The target is a NUDIX domain-containing protein from Propionibacteriaceae.

Target sequence: MSRRPLKFRHGARVLLVAGDEVLLVNDSDPGIPGSSWWVLPGGGIDPGERPDQAAVREVGEETGLNLGPGELVGPIATGIAIHGYSDRIRVQEEVIFRAVVERFAPDNAGWTQWERRRMKGMVWHPVESLPQPVWPSRLAELLTVPSGRIVDLGVREESSVPLSEHELREITDRGWVPG

Starting nanobody, numbered sequentially along the chain: QVQLVESGGGLVQAGDSLRLSCAASGRTFSVYPMGWFRQALGKEREFVAVITWLGLVTYYTDSVKGRFTISRDNAKNTVYLQMNSLKPEDTAVYYCARTSRGDDVDLTDESEYGYWGQGTQVTVSS

Backbone model:
Amino acid sequence: MSRRPLKFRHGARVLLVAGDEVLLVNDSDPGIPGSSWWVLPGGGIDPGERPDQAAVREVGEETGLNLGPGELVGPIATGIAIHGYSDRIRVQEEVIFRAVVERFAPDNAGWTQWERRRMKGMVWHPVESLPQPVWPSRLAELLTVPSGRIVDLGVREESSVPLSEHELREITDRGWVPG
Amino acid sequence: QVQLVESGGGLVQAGDSLRLSCAASGRTFSVYPMGWFRQALGKEREFVAVITWLGLVTYYTDSVKGRFTISRDNAKNTVYLQMNSLKPEDTAVYYCARTSRGDDVDLTDESEYGYWGQGTQVTVSS
């Protein structure tokens, strides 16, 4: 079996809350037909960009919402996500922010070509009936994080193609995950 | 301009410790993974260690794992390599390097690194 290349990314995500609903993106792995999961809006932090700047930019690009100064709270969470995809393993250092907003109709005009291939839509979901699977799985917990506090989500796997025990051991043998 | 300046090299005996420092200029530092590479006389340059932006992920080549520790201080724009239990085979010029990009990188691949210091010599006598 061919080994998947190991890639690293630093990312920022935003928990967009309107009333008792959150905005989620339906994502997929093009290499796994029928794959589907739900994620927070967000993505990679660009060179020279602070995490909060990346969060605002990604929300604008992915949803059409232009967050104003002071609307972004946090970070409220940080952690490492290990993503096993059909073509690679991604280890992502990420921070999560929260923004309470008025409900709006998301606009996908700003999606990149790659996003159009894998992202299936954006949907407001009631917090009491979140879709599955959702990444992070502890998303509902983040709704109640007090301003000024940061939850450590630790190291978690969020995969379309789960890592084998061998693959996990290879990653941990190099000391890449803090103790 | 991007400048990386290594320091802390020297001549030591087997079993000794050294701490290398790499001072980075400007905004090069805080938004990029940083790595250490080394080149022994007559050999190809090789990956030693890397640390990600927040320092939550570190990687080491097998021959130094457990002996070397990479760390960073973003307030001082500095990355460190603590080298313990040094061996003669650790003798090399050590280079600090910064990736060309910070998204979806292969952190052990030398070609991902676009900015390099001039190097500092570490010599370990038996």
């Amino acid at each position: 079996m061919s080994r998947r290349p190991l890639k690293f990314r630093h990312g920022a995500r935003v928990l967009l809350v309107a009333g008792d609903e959150v905005l989620l993106v339906n994502d997929s792995d093009p290499g796994i037909p029928g794959s589907s999961w739900w994620v927070l809006p967000g993505g990679g932090i660009d060179p020279g960009e602070r995490p909060d700047q990346a969060a605002v930019r990604e929300v604008g690009e992915e949803t059409g919402l232009n967050l104003g100064p002071g609307e972004l709270v946090g970070p409220i969470a940080t952690g490492i996500a290990i993503h096993g995809y059909s073509d690679r393993i991604r280890v992502q250092e990420e921070v999560i922010f929260r923004a309470v907003v008025e409900r709006f109709a998301p606009d996908n005009a700003g999606w990149t070509q790659w996003e159009r291939r894998r992202m299936k839509g954006m949907v407001w979901h009631p917090v009491e009936s979140l879709p599955q699977p959702v990444w992070p799985s502890r998303l509902a917990e983040l709704l109640t994080v007090p301003s000024g506090r940061i939850v450590d989500l630790g190291v978690r796997e969020e995969s379309s193609v789960p890592l084998s025990e061998h693959e996990l051991r290879e990653i941990t043998d190099r000391g890449w995950v803090p103790g | 301009q991007v400048q990386l300046v290594e320091s802390g090299g020297g001549l030591v005996q087997a079993g000794d410790s050294l701490r290398l420092s790499c001072a980075a200029s400007g905004r090069t530092f805080s938004v990029y993974p940083m790595g250490w590479f080394r080149q022994a006389l007559g050999k190809e340059r090789e990956f030693v260690a890397v640390i990600t932006w927040l320092g939550l992920v570190t990687y080491y080549t097998d021959s130094v794992k457990g002996r070397f520790t990479i760390s960073r201080d973003n307030a001082k724009n500095t990355v460190y390599l603590q080298m313990n239990s040094l061996k003669p085979e650790d003798t090399a010029v050590y280079y600090c390097a910064r990736t060309s990009r910070g998204d979806d990188v292969d952190l052990t691949d030398e070609s991902e690194y676009g900015y390099w210091g001039q190097g500092t010599q570490v010599t370990v006598s038996s």

All structures and binding outcomes here come from computational prediction, not from measurement.

The design containing tryptophan 53 to tyrosine is predicted to bind far more loosely than the starting nanobody, which remains the parent. In CDR2, Trp53 rests against target His10 and Pro51, and its backbone hydrogen-bonds to target Glu93. The mutant has no reliable pose, so any need for the larger indole ring is only an inference.

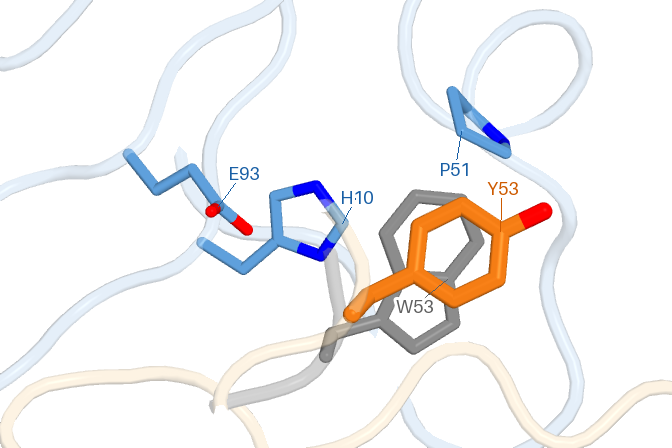
Tryptophan 53 to tyrosine beside target His10, Pro51 and Glu93, with the old side chain gray, the new one orange and target residues blue. Dashes in these pictures mark polar contacts in a single prediction; the text goes by what most predictions agree on, which may be fewer bonds.

Against the parent, aspartate 104 to valine loses heavily on predicted affinity and is discarded. This CDR3 aspartate touches target Lys7, pairs with the backbone of Phe8 and forms salt bridges with Arg88 and Arg90. The mutant cannot be placed with confidence, but a branched hydrophobic group plausibly suits this basic patch poorly.

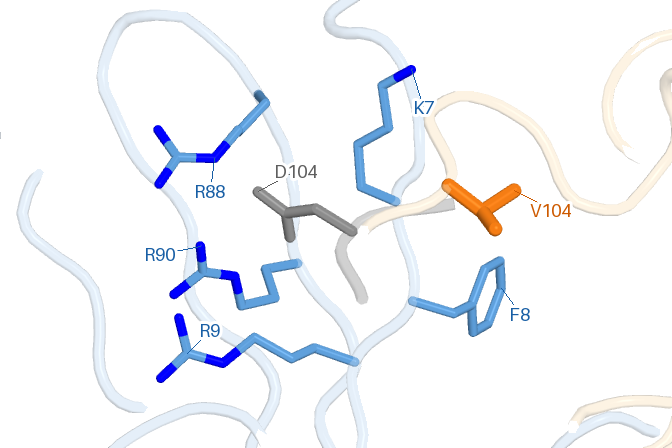
Aspartate 104 to valine, overlaid on the earlier pose, with target Lys7, Phe8, Arg88 and Arg90.

With proline 33 changed to alanine, the nanobody is predicted to bind much more tightly, and this design becomes the parent. Neither residue makes a steady target contact, so contacts do not explain the gain. Removing the proline ring may let CDR1 settle differently.

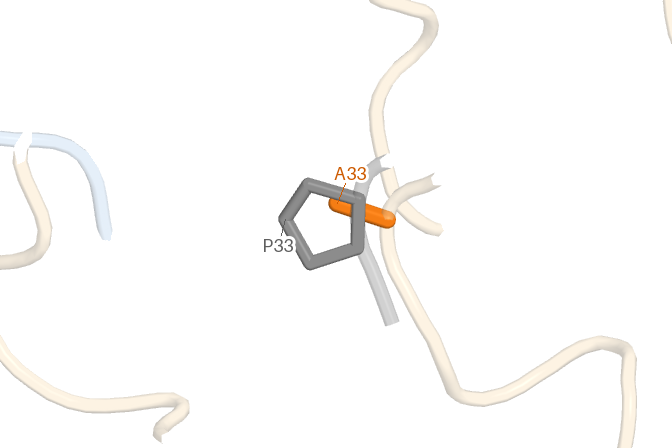
Proline 33 to alanine, with no target residue near enough to be drawn.

The design containing tyrosine 32 to leucine is predicted to bind more loosely and is dropped. In CDR1, Tyr32 hydrogen-bonds to the backbone of target Gly48, whereas leucine, lacking a hydroxyl, only grazes target His10. Binder Val31 also leaves Gly48, and new contacts elsewhere appear not to compensate.

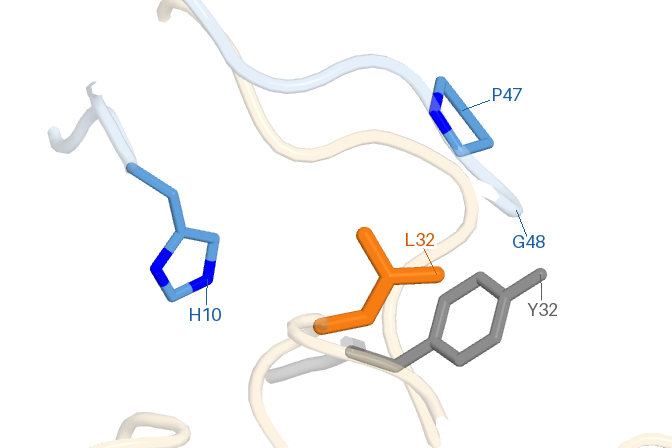
Tyrosine 32 to leucine near target His10, Pro47 and Gly48.

Compared with the parent, glycine 102 to asparagine wins on predicted affinity and is carried forward. The CDR3 glycine merely brushes the target. Asn102 lies against target His10, pairs with its backbone and hydrogen-bonds to the backbone of target Ile45. A small amide probably fills unused space while satisfying nearby polar groups. Binder Tyr59 also gains a hydrogen bond to target Arg174.

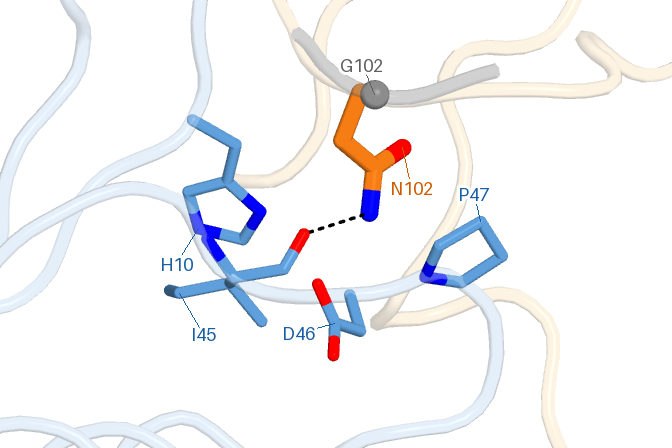
Glycine 102 to asparagine among target His10, Ile45, Asp46 and Pro47.

Once phenylalanine 29 becomes aspartate, the nanobody is predicted to bind more tightly, giving a new parent. Phe29 has no steady target contact, and Asp29 only just reaches target Arg50. Binder Ser30 now meets target Gly48 and Glu49, and Val31 meets His10, while Tyr32 leaves Pro47. The benefit may therefore come from a repositioned CDR1, perhaps helped by weak attraction to the arginine.

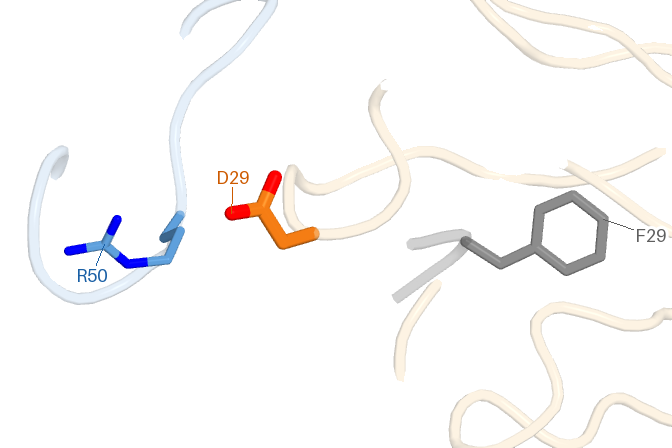
Phenylalanine 29 to aspartate near target Arg50, with the old binder overlaid on the new pose.

The design containing threonine 52 to valine is predicted to bind far more loosely and is not retained. In CDR2, Thr52 touches target Phe8 and hydrogen-bonds to Glu93. Valine contacts both but cannot form that bond, and binder Trp53 and Asn102 lose hydrogen bonds to target His10. The cost may lie in this wider disturbance, with nothing substantial to offset it.

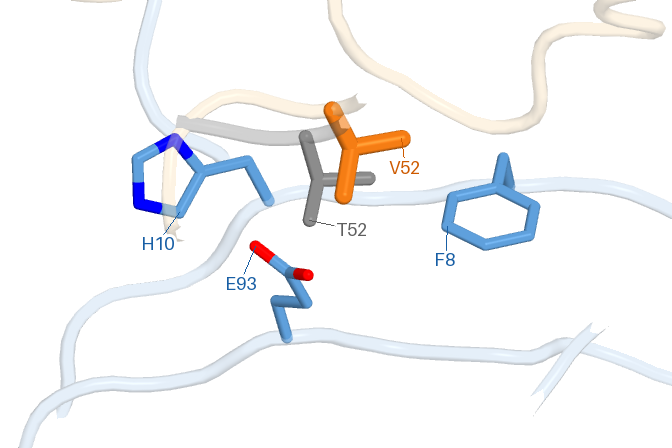
Threonine 52 to valine with target Phe8, His10 and Glu93.

Against the parent, valine 31 to tyrosine loses by a wide margin on predicted affinity and is rejected. In CDR1, Val31 nestles among target His10, Ile45, Arg50 and Pro51 and pairs with the backbone of Glu49. Tyrosine gains a backbone hydrogen bond to His10 but gives up Ile45 and Glu49, and binder Ser30 loses its contacts. The ring seems too bulky for the loop to stay seated.

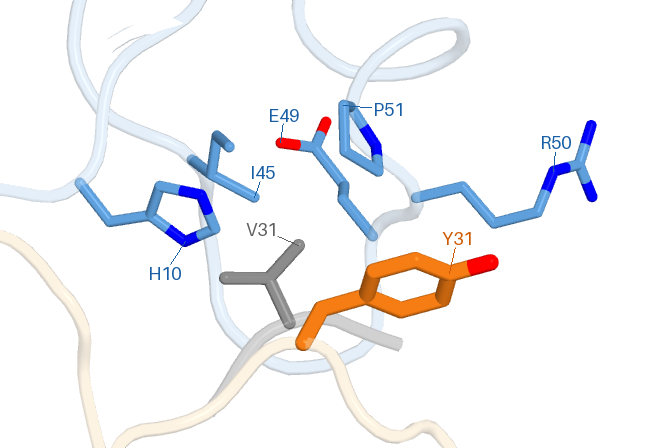
Valine 31 to tyrosine among target His10, Ile45, Glu49, Arg50 and Pro51.

With aspartate 103 changed to asparagine, the nanobody is predicted to bind about as before, and the parent stands. This CDR3 residue still lies against target Arg9 but loses its salt bridge to it, suggesting that the charge adds little.

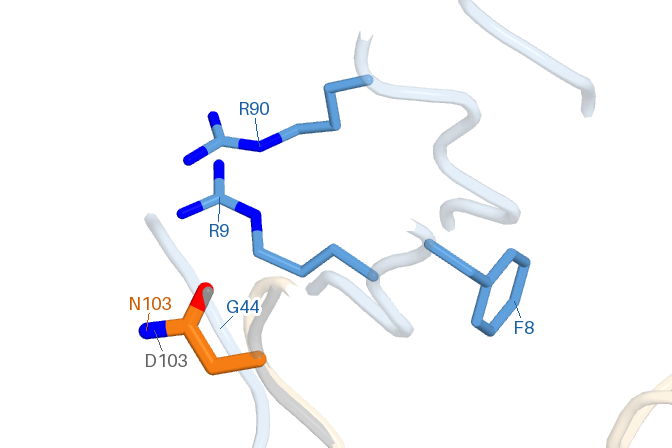
Aspartate 103 to asparagine near target Phe8, Arg9, Gly44 and Arg90.

The design containing valine 31 to tryptophan is predicted to bind more loosely and is set aside. The indole keeps target His10, Ile45 and Pro51 and reaches Val95, but the Arg50 contact and the Glu49 backbone pairing disappear. As with tyrosine, bulk appears to cost the loop its close fit.

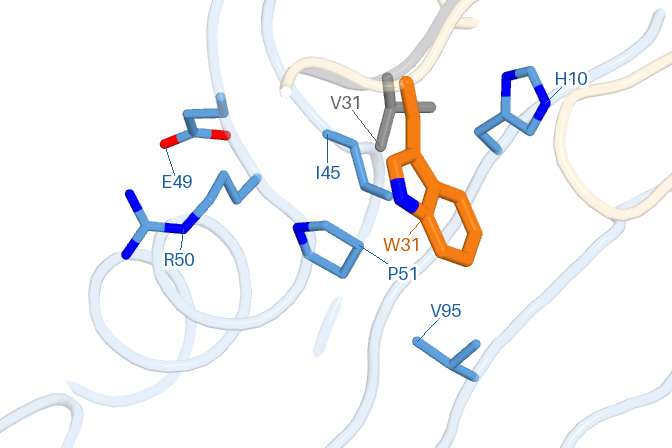
Valine 31 to tryptophan with target His10, Ile45, Glu49, Arg50, Pro51 and Val95.

Relative to the parent, valine 105 to isoleucine ties on predicted affinity and is not adopted. Both residues, in CDR3, touch target Phe8 and pair with its backbone, so the extra carbon seems to add nothing useful.

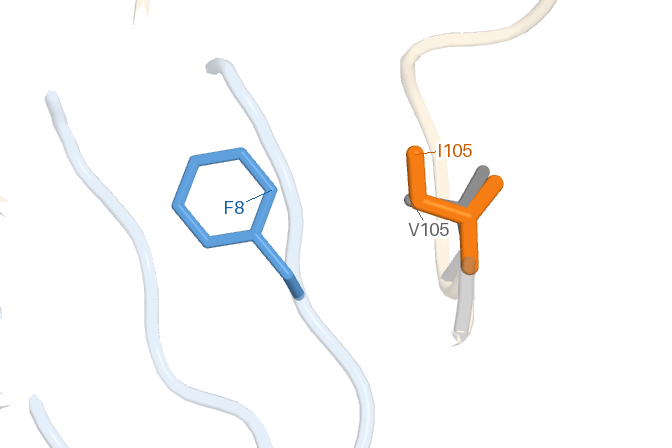
Valine 105 to isoleucine beside target Phe8.

When aspartate 104 to valine is introduced into the current parent, predicted binding is far looser, and the mutation is again discarded. Valine keeps the backbone pairing with target Phe8 but loses the Lys7 contact and the salt bridges to Arg88 and Arg90. Binder Asp103 picks up Arg90, yet Ser30 and Val31 lose their hold on target Glu49. A nonpolar side chain here may unsettle the whole pose.

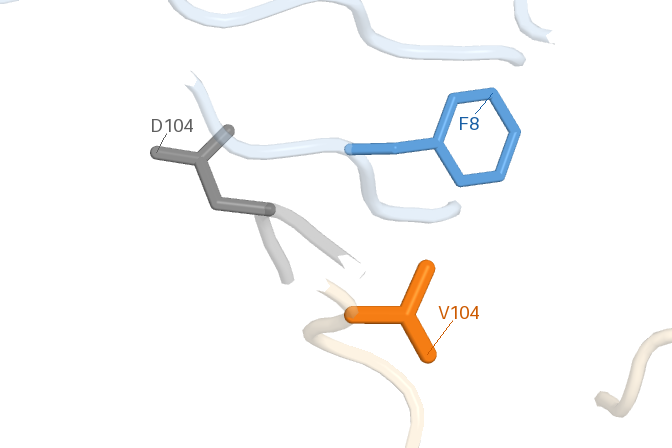
Aspartate 104 to valine beside target Phe8, with the old binder overlaid on the new pose.

The design containing valine 31 to phenylalanine is predicted to bind more loosely, leaving the parent unchanged. The ring touches target Arg50 and Pro51 but loses His10 and Ile45. Every aromatic tried here breaks the backbone pairing with target Glu49, which points to size as the shared problem.

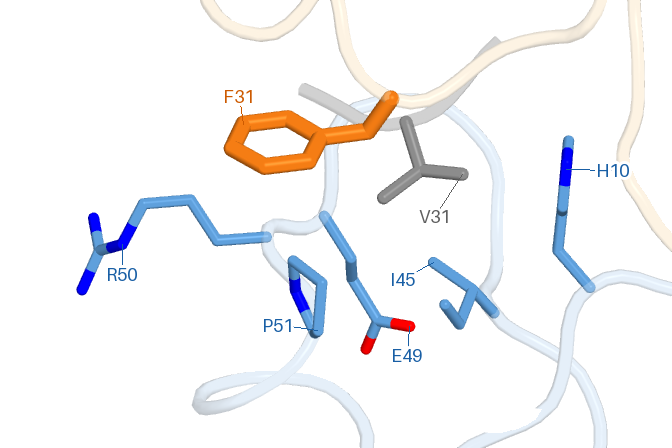
Valine 31 to phenylalanine among target His10, Ile45, Glu49, Arg50 and Pro51.

Against the parent, leucine 54 to proline loses heavily on predicted affinity and is dropped. In CDR2, Leu54 contacts target Thr78 and Glu93 and hydrogen-bonds to Glu93 through its backbone. Proline trades Thr78 for His10 and has no amide hydrogen to donate. The missing bond and a stiffer loop probably both contribute, and binder Val31 also loses its pairing with target Glu49.

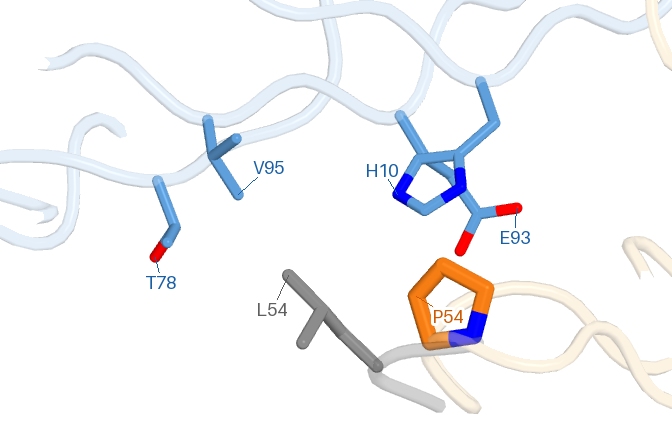
Leucine 54 to proline with target His10, Thr78, Glu93 and Val95.

With threonine 58 changed to tyrosine, predicted binding is essentially unaltered, and the parent is kept. Thr58, in CDR2, only skims target Arg174, Gly175 and Trp176. Tyrosine reaches target Pro178, a contact that may be too peripheral to matter.

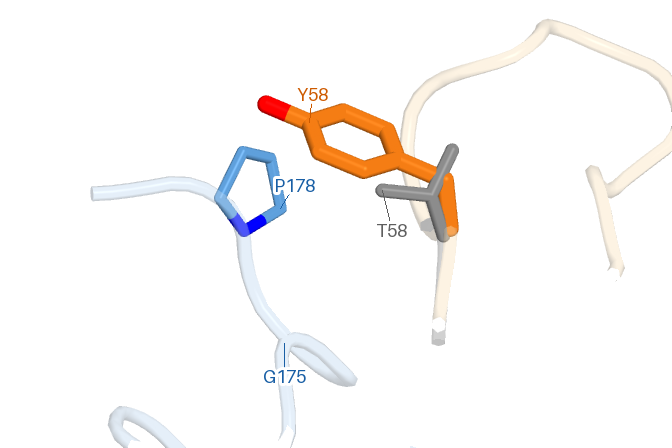
Threonine 58 to tyrosine near target Gly175 and Pro178.

The design containing threonine 52 to methionine is predicted to bind about as tightly as the parent and does not replace it. Like valine, methionine loses the hydrogen bond to target Glu93, but it touches His10 as well as Phe8 and Glu93. Binder Val57 also gains a backbone hydrogen bond to Glu93, although Asn102 loses its backbone pairing with His10. The longer, flexible side chain may allow compensation that valine cannot.

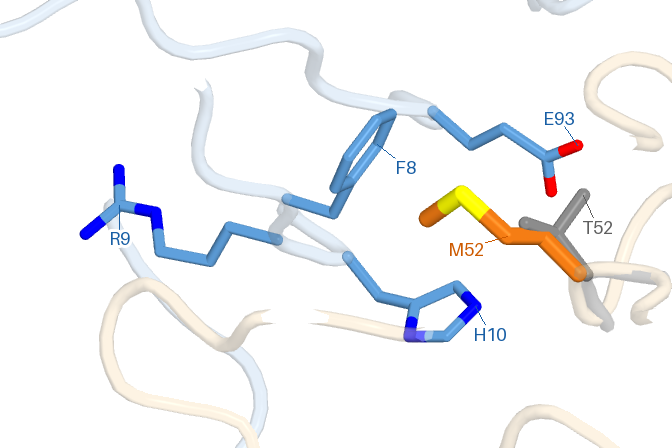
Threonine 52 to methionine with target Phe8, Arg9, His10 and Glu93.

Compared with the parent, aspartate 104 to asparagine ties on predicted affinity and is not carried forward. Asparagine loses the salt bridges to target Arg88 and Arg90 but keeps the Lys7 contact and the Phe8 backbone pairing. Set beside valine, this suggests that polarity and shape matter more here than charge.

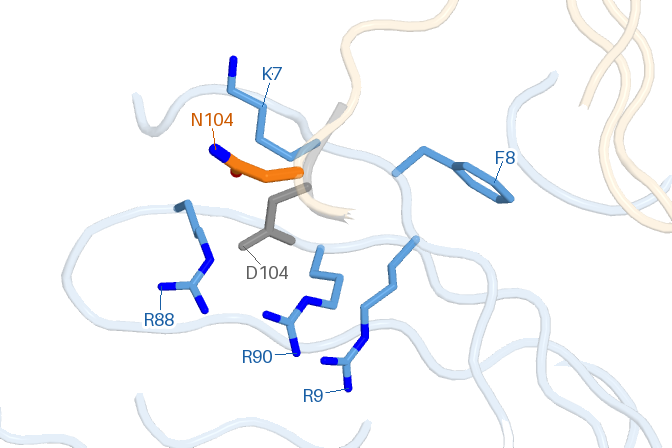
Aspartate 104 to asparagine with target Lys7, Phe8, Arg88 and Arg90.

The best design overall combines proline 33 to alanine, glycine 102 to asparagine and phenylalanine 29 to aspartate. Its interface is modelled with confidence, and it is predicted to bind far more tightly than the starting nanobody.

Final sequence: QVQLVESGGGLVQAGDSLRLSCAASGRTDSVYAMGWFRQALGKEREFVAVITWLGLVTYYTDSVKGRFTISRDNAKNTVYLQMNSLKPEDTAVYYCARTSRNDDVDLTDESEYGYWGQGTQVTVSS

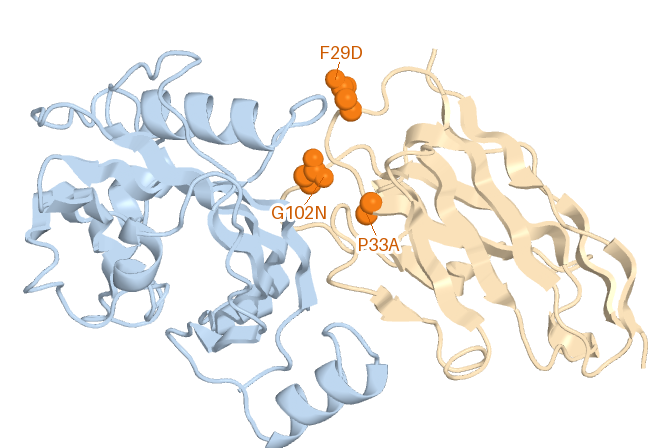
The final complex, with the target pale blue, the binder pale orange and side chains that differ from the start as orange spheres.

The predictions favor a binder that preserves backbone hydrogen bonds to the target, from Asn102 to His10, Asp104 and Val105 to Phe8, Val31 to Glu49, and residues 54 to 56 to Glu93. In CDR1, they favor compact valine at 31, tyrosine over leucine at 32, and aspartate at 29 and alanine at 33, which may act through loop shape. In CDR2, they favor tryptophan at 53, leucine at 54 and threonine or methionine at 52. In CDR3, they favor asparagine at 102 and a small polar residue at 104, while charge at 103 or 104 appears individually dispensable. Binder Val57, Tyr59 and Leu107 cover target Trp176 but are not varied, and extra bulk at 58 or 105 brings no predicted gain. The substitutions to avoid, according to the predictions, are aromatics at 31, valine at 52 or 104, tyrosine at 53 and proline at 54.